Student: The target is a lipoyl-binding domain-containing protein from Bacillales: MFEEMITSPYNGVIQQVLIKEKTRIYEWEPLFLIKSEAGELLSVKMGVSGEIQSLEVQEGDNVVPGMVLAYVKEELVVSACD

The starting binder is a nanobody: ELQLVESGGGLVQAGGSLTVSCAASGSIANLILMGWSRQAPGKERELVAGITINGRMKYADTVKGRFTISRDNAKNTLYLQMNSLKPEDTAMYYCAANEDIGDGDKVTLYWGQGTQVTVSG

Folding the sequences together gives this model.
Amino acid sequence: MFEEMITSPYNGVIQQVLIKEKTRIYEWEPLFLIKSEAGELLSVKMGVSGEIQSLEVQEGDNVVPGMVLAYVKEELVVSACD
Amino acid sequence: ELQLVESGGGLVQAGGSLTVSCAASGSIANLILMGWSRQAPGKERELVAGITINGRMKYADTVKGRFTISRDNAKNTLYLQMNSLKPEDTAMYYCAANEDIGDGDKVTLYWGQGTQVTVSG
């Protein structure tokens, strides 16, 4: 199994972390909310499902595009259920 | 646009319990995050508890073990059960919700008007 990086597409501040380490995420589930420099609230989503291995940021952290937010162990056959 | 109306606040003695509710004007099933924030006089608003679209719950360290967030999607209502209340829990409690409005990654934040919780020692 391979770890995938969840990276920020935005410049801003982590407003909310919506996930926890060692928990499952589902395809296109919102993972982070980032408040942009312009004041917009933006979600970070990823088109994979799997288990969060580590969180690299916390609420209040500044982020830039490409910055790693978390690592996920991808499970290619997992469907979104429950 | 979603409207949020809090209720259930009041005066309660330290050690007591209180449940506050937040009624939404529309479906809450697909909201990214709903939660409770509080603001005491002279302090910044702080997150108290949140529940994500997938049911993950988060709590501020100061309330963990004492407060329980829950929601009833059929009634479009969010709840906060507050137990073992302390005078420092005194604050205006606001319901908040984050909605993906379908414009890229943009998220709209809705706030209620708040309900006062006062804990006398």

How does it sit on the target?

Tutor: All three binding loops take part. Numbering each chain sequentially, CDR1 rests against the target's Gln16, Leu18 and Pro30. CDR2 forms salt bridges with target Glu29 and Glu59, while CDR3 pairs its backbone with the target strand carrying Leu41 and Ser43. The structures and the effects of binder edits all come from computer predictions rather than measurements.

Student: The binder's Asn54 touches and hydrogen-bonds to target Glu29. Can N54D be regarded as beneficial for engaging the target?

Tutor: No, it is predicted to be detrimental. No reliable pose emerges, but aspartate would put a negative charge beside that glutamate, so repulsion is a likely cause.

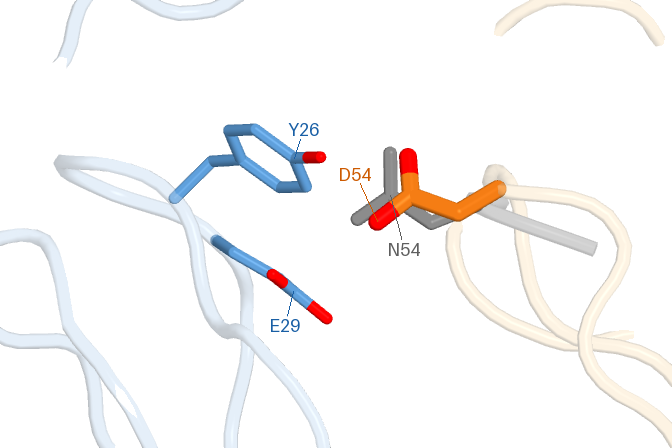
N54D is overlaid on the earlier pose, with the old side chain gray, the new one orange, and target Tyr26 and Glu29 blue. Throughout, dashed lines are the polar contacts of just the one model drawn; a bond that most other predictions lack is treated as absent in the text.

Student: The binder's Lys106 lies against target Glu40 and Leu42, forming a salt bridge with the former. Would ordering K106R give me a better binder?

Tutor: No, a worse one is predicted, and its placement is uncertain. The charge is preserved, so arginine's broader tip may simply fit less well.

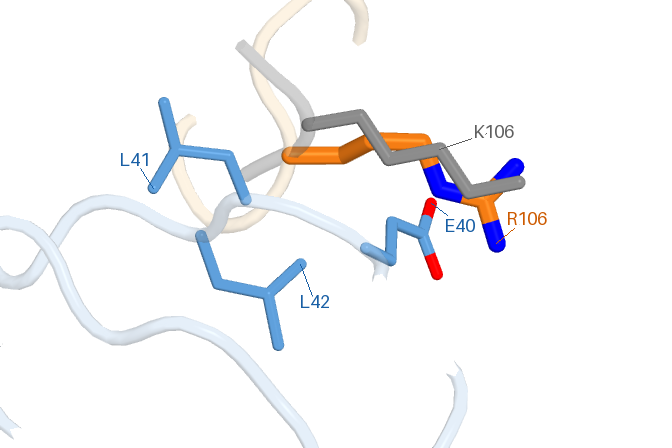
K106R is shown with target Glu40, Leu41 and Leu42.

Student: N54E/G104P changes the binder asparagine facing target Glu29 and a glycine with no stable contact. Does the binder attach better afterward?

Tutor: No, it is expected to attach less well, with no dependable pose. Glutamate might repel the target's acid, or proline might distort CDR3; this trial cannot separate the two.

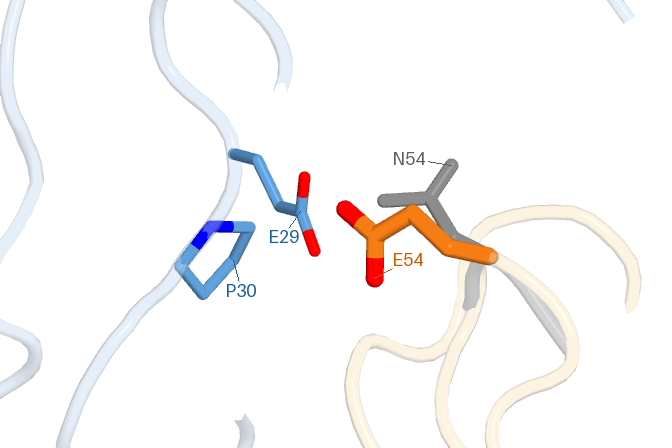
N54E is overlaid on the earlier pose beside target Glu29 and Pro30.

Student: The binder's Ile32 rests on target Pro30. Its Asp105 lies against and hydrogen-bonds to target Tyr10, and bonds through its backbone to target Ser43. Is I32F/D105G beneficial?

Tutor: No, the pair is computed to be detrimental, leaving the contacts unclear. Phenylalanine could crowd the proline, and glycine removes the side chain that meets the tyrosine. Either could contribute.

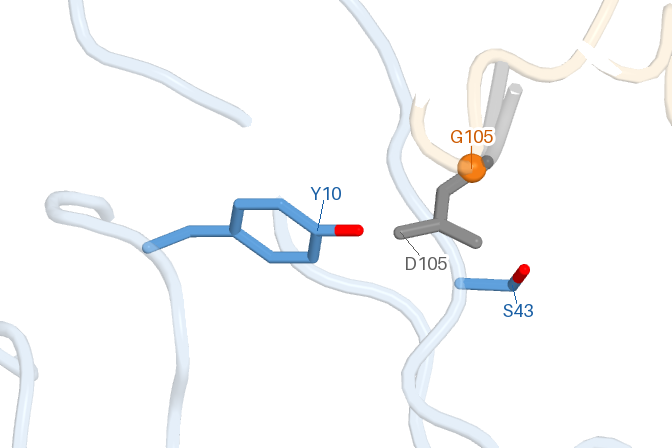
D105G is shown with target Tyr10 and Ser43.

Student: Would D105G alone, changing just that partner of target Tyr10 and Ser43, give me a better binder?

Tutor: No, a worse binder is predicted, again without a settled pose, so this edit suffices to do harm. Glycine can still make backbone hydrogen bonds, but it probably loses the tyrosine contact and loosens the loop.

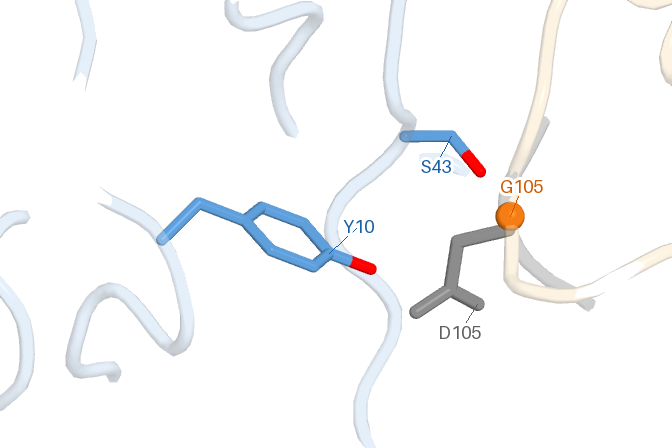
D105G appears beside target Tyr10 and Ser43.

Student: The binder's Arg56 touches target Ile19, hydrogen-bonds to the backbone of target Arg24 and forms a salt bridge with target Glu29. Is attachment better after R56E?

Tutor: No, the modelled binder attaches less well and cannot be placed reliably. Reversing the charge probably turns attraction to the glutamate into repulsion.

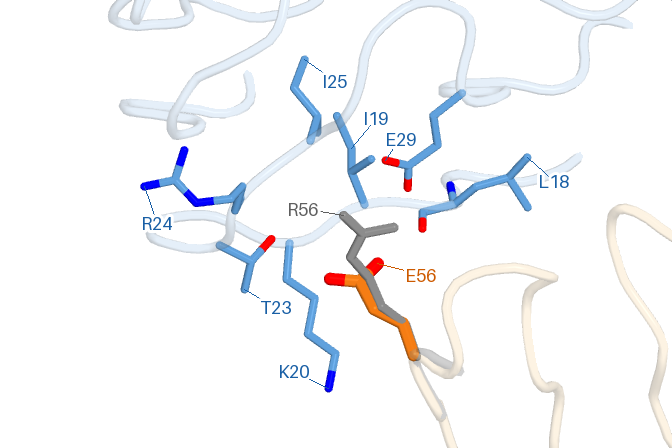
R56E is overlaid on the earlier pose among target residues including Ile19, Arg24 and Glu29.

Student: The binder's Met57 makes a backbone hydrogen bond to target Lys20. Can M57R be regarded as beneficial?

Tutor: No, it is predicted to be inconsequential and is not kept. Arginine only grazes that lysine, and binder Asn54 no longer rests against target Glu29. The position may be tolerant because its original contact uses the backbone.

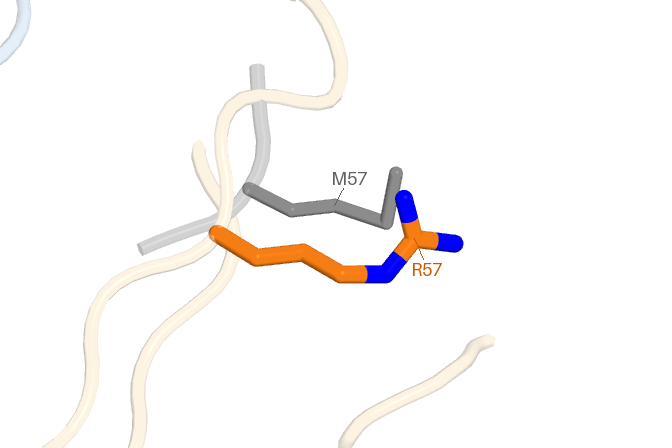
M57R is shown with no target residue close enough to draw.

Student: The binder's Ile53 brushes target Pro30. Its Val107 nestles among target Leu33, Leu41 and Ser43, pairing backbones with Leu41. Would I53V/V107E give me a better binder?

Tutor: No, a worse one is expected, with no trustworthy pose. Burying a charge among leucines seems the likelier problem, although the shorter side chain at binder position 53 may also matter.

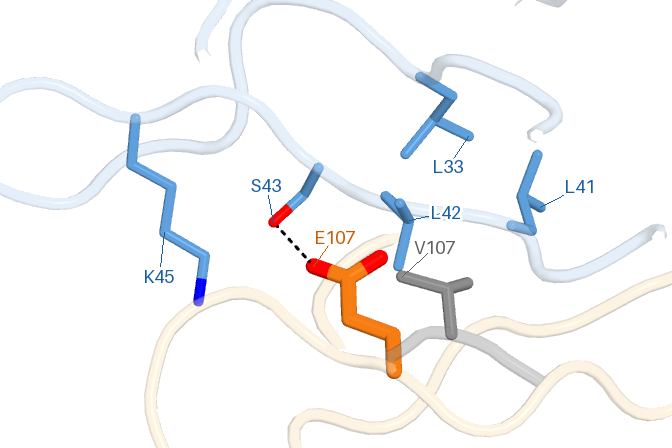
V107E is shown with target Leu33, Leu41, Leu42, Ser43 and Lys45.

Student: R56Q/D105N neutralizes the binder arginine paired with target Glu29 and the binder aspartate bonded to target Tyr10. Does it attach better?

Tutor: No, it is predicted to attach less well, and its geometry is unresolved. Amides can hydrogen-bond but cannot form salt bridges, so charge may matter at either position or both.

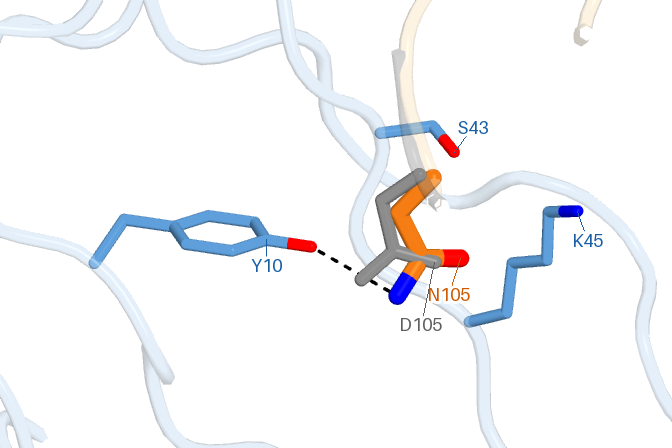
D105N is shown with target Tyr10, Ser43 and Lys45.

Student: N54A/D105G shortens the binder side chains that meet target Glu29 and Tyr10. Is that beneficial?

Tutor: No, it is computed to be detrimental, with no clear pose. Lost hydrogen bonds are a plausible cause, but D105G already hurts alone, so this says little about the alanine.

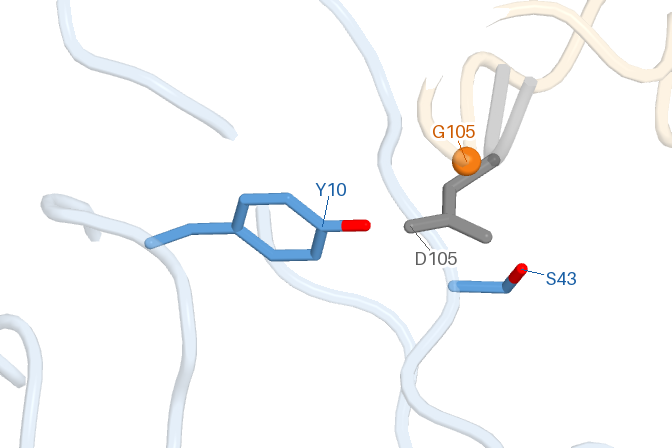
The D105G edit of this pair appears with target Tyr10 and Ser43.

Student: The binder's Asn98 leans on target Leu33, and its Asp100 forms a salt bridge with target Lys45. Would ordering N98T/D100S give me a better binder?

Tutor: No, the prediction is a worse binder whose placement is doubtful. Serine cannot keep the salt bridge, and branched threonine may sit differently on the leucine. Neither effect is isolated.

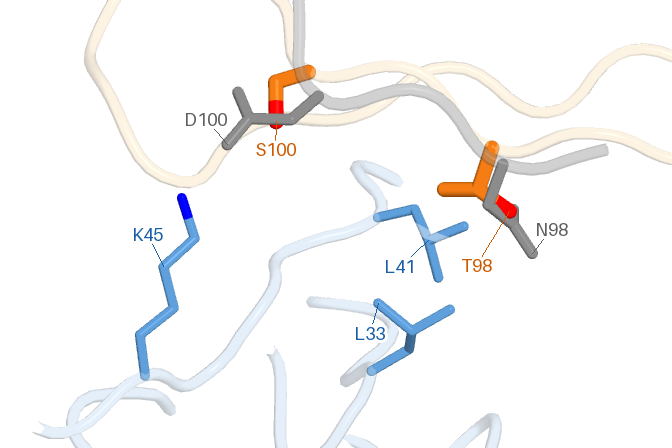
N98T/D100S is shown with target Leu33, Leu41 and Lys45.

Student: V107Y replaces the binder valine among target Leu33, Leu41 and Ser43. Does the binder attach better afterward?

Tutor: No, it is expected to attach less well, with no convincing pose. Taken with the glutamate variant, this suggests a site suited to a compact, nonpolar side chain. The start remains the best design so far.

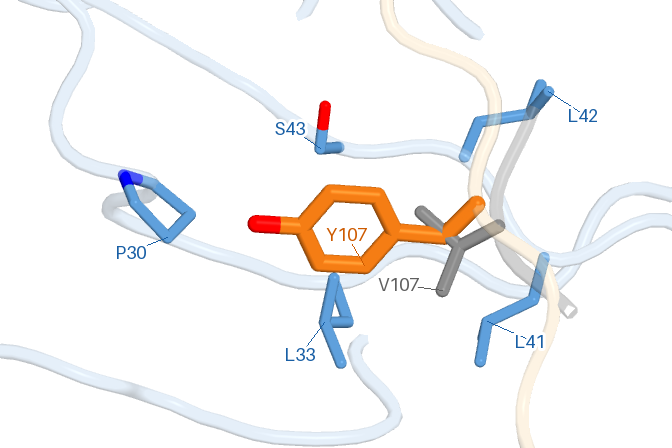
V107Y is shown with target residues including Leu33, Leu41 and Ser43.

Student: The binder's Glu99, in CDR3, has no lasting contact with the target. Can E99R be regarded as beneficial?

Tutor: Yes, it is predicted to be beneficial, giving the best design so far. Arginine makes no lasting contact either, and binder Lys106 loses its close packing against target Glu40. The contacts do not explain the gain; loop shape or overall charge might.

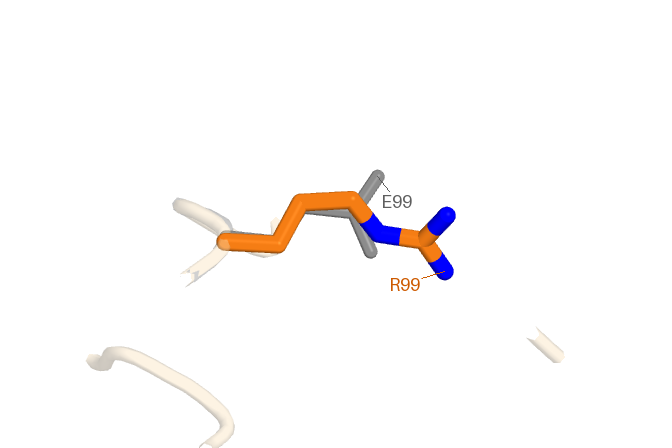
E99R is shown with no target residue within drawing range.

Student: The binder's Thr52, in CDR2, sits against target Leu18. Would adding T52R give me a better binder than I have now?

Tutor: No, a far worse one is predicted, with no reliable pose, so threonine stays. A long, charged side chain probably fits poorly against this nonpolar patch.

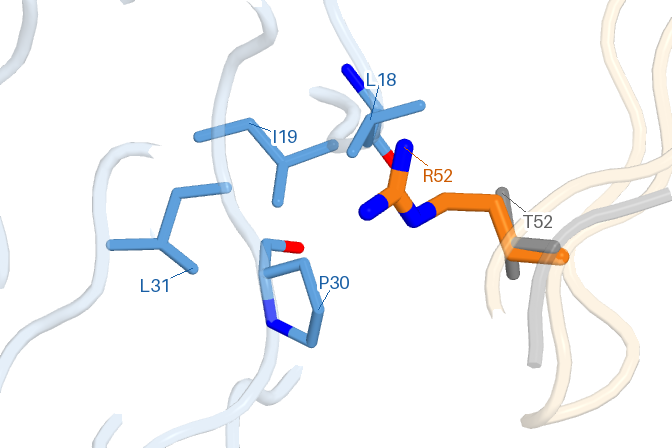
T52R is overlaid on the earlier pose with target Leu18, Ile19, Pro30 and Leu31.

Student: The binder's Leu109, in CDR3, just grazes target Leu41. Is attachment better after L109E?

Tutor: Yes, the modelled binder attaches far better, and L109E joins E99R in the best design so far. Glutamate lightly touches target Gln15 and Leu41, while binder Asp105 gains a salt bridge with target Lys45. A polar residue may suit the glutamine and help settle CDR3, though such light contacts hardly explain so large a gain.

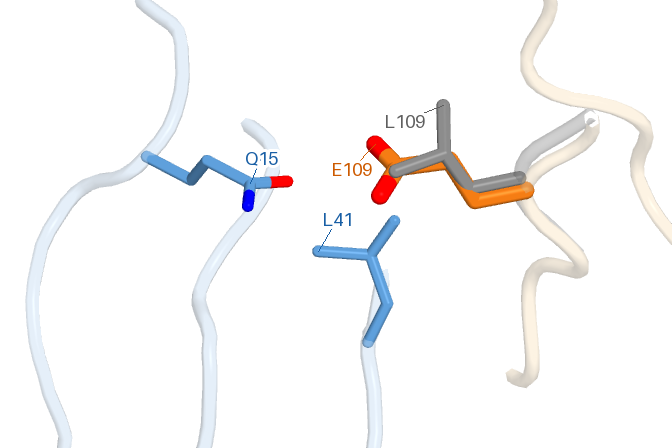
L109E is shown with target Gln15 and Leu41.

Student: Next door, the binder's Thr108 makes no consistent target contact. Is T108N beneficial?

Tutor: No, it is computed to be inconsequential and is not carried forward. Asparagine makes no consistent contact either, which may be why exchanging these small polar residues matters little.

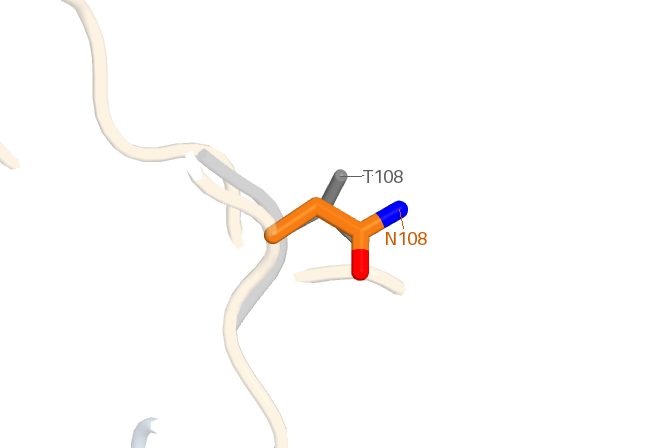
T108N is shown with no target residue near enough to include.

Student: T52I/I101A changes the binder threonine on target Leu18 and a CDR3 isoleucine without a stable contact. Would ordering it give me a better binder?

Tutor: Yes, a better binder is predicted, and both edits are kept. Binder Ile52 rests on target Leu18, and binder Ile53 now settles against target Pro30. The binder also loses three contacts: Met57's hydrogen bond to target Lys20, Asp105's salt bridge with target Lys45, and Val107's packing against target Leu33. Isoleucine plausibly suits the nonpolar patch better than threonine or arginine, but the gain cannot be assigned to either edit alone.

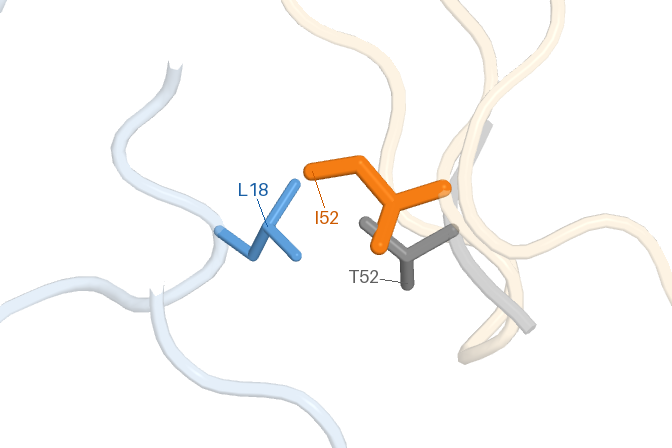
T52I is shown with target Leu18.

Student: Which design is best overall?

Tutor: The one carrying T52I/E99R/I101A/L109E ranks far above the start in the predictions. Its interface is modelled with confidence and includes a hydrogen bond from binder Glu109 to target Gln15.

Its sequence is: ELQLVESGGGLVQAGGSLTVSCAASGSIANLILMGWSRQAPGKERELVAGIIINGRMKYADTVKGRFTISRDNAKNTLYLQMNSLKPEDTAMYYCAANRDAGDGDKVTEYWGQGTQVTVSG

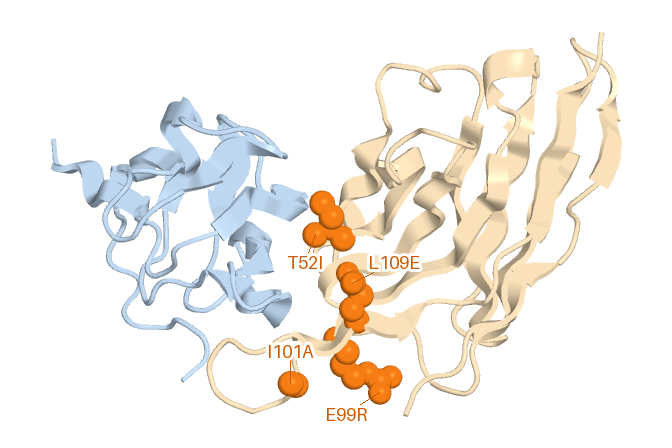
The final complex shows the target in pale blue, the binder in pale orange, and side chains differing from the start as orange spheres.

Student: What does this target want from a binder?

Tutor: The predictions favor moderately sized nonpolar side chains against target Leu18 and Pro30, supplied by binder Ile32, Ile52 and Ile53. They also favor a compact valine at binder position 107, where CDR3 pairs with the target strand.

Polar contacts complete the modelled interface. Binder Lys58, Asp100 and Lys106 pair with target Glu59, Lys45 and Glu40, respectively, while binder Asp105 holds target Tyr10 and Ser43. Glutamate is strongly favored over leucine at binder position 109, and arginine is preferred to glutamate at 99 despite making no regular contact.

In the binder, the predictions argue against acids at 54 or 56 near target Glu29, arginine at 52 or 106, glycine at 105, and a bulky or probably a charged residue at 107.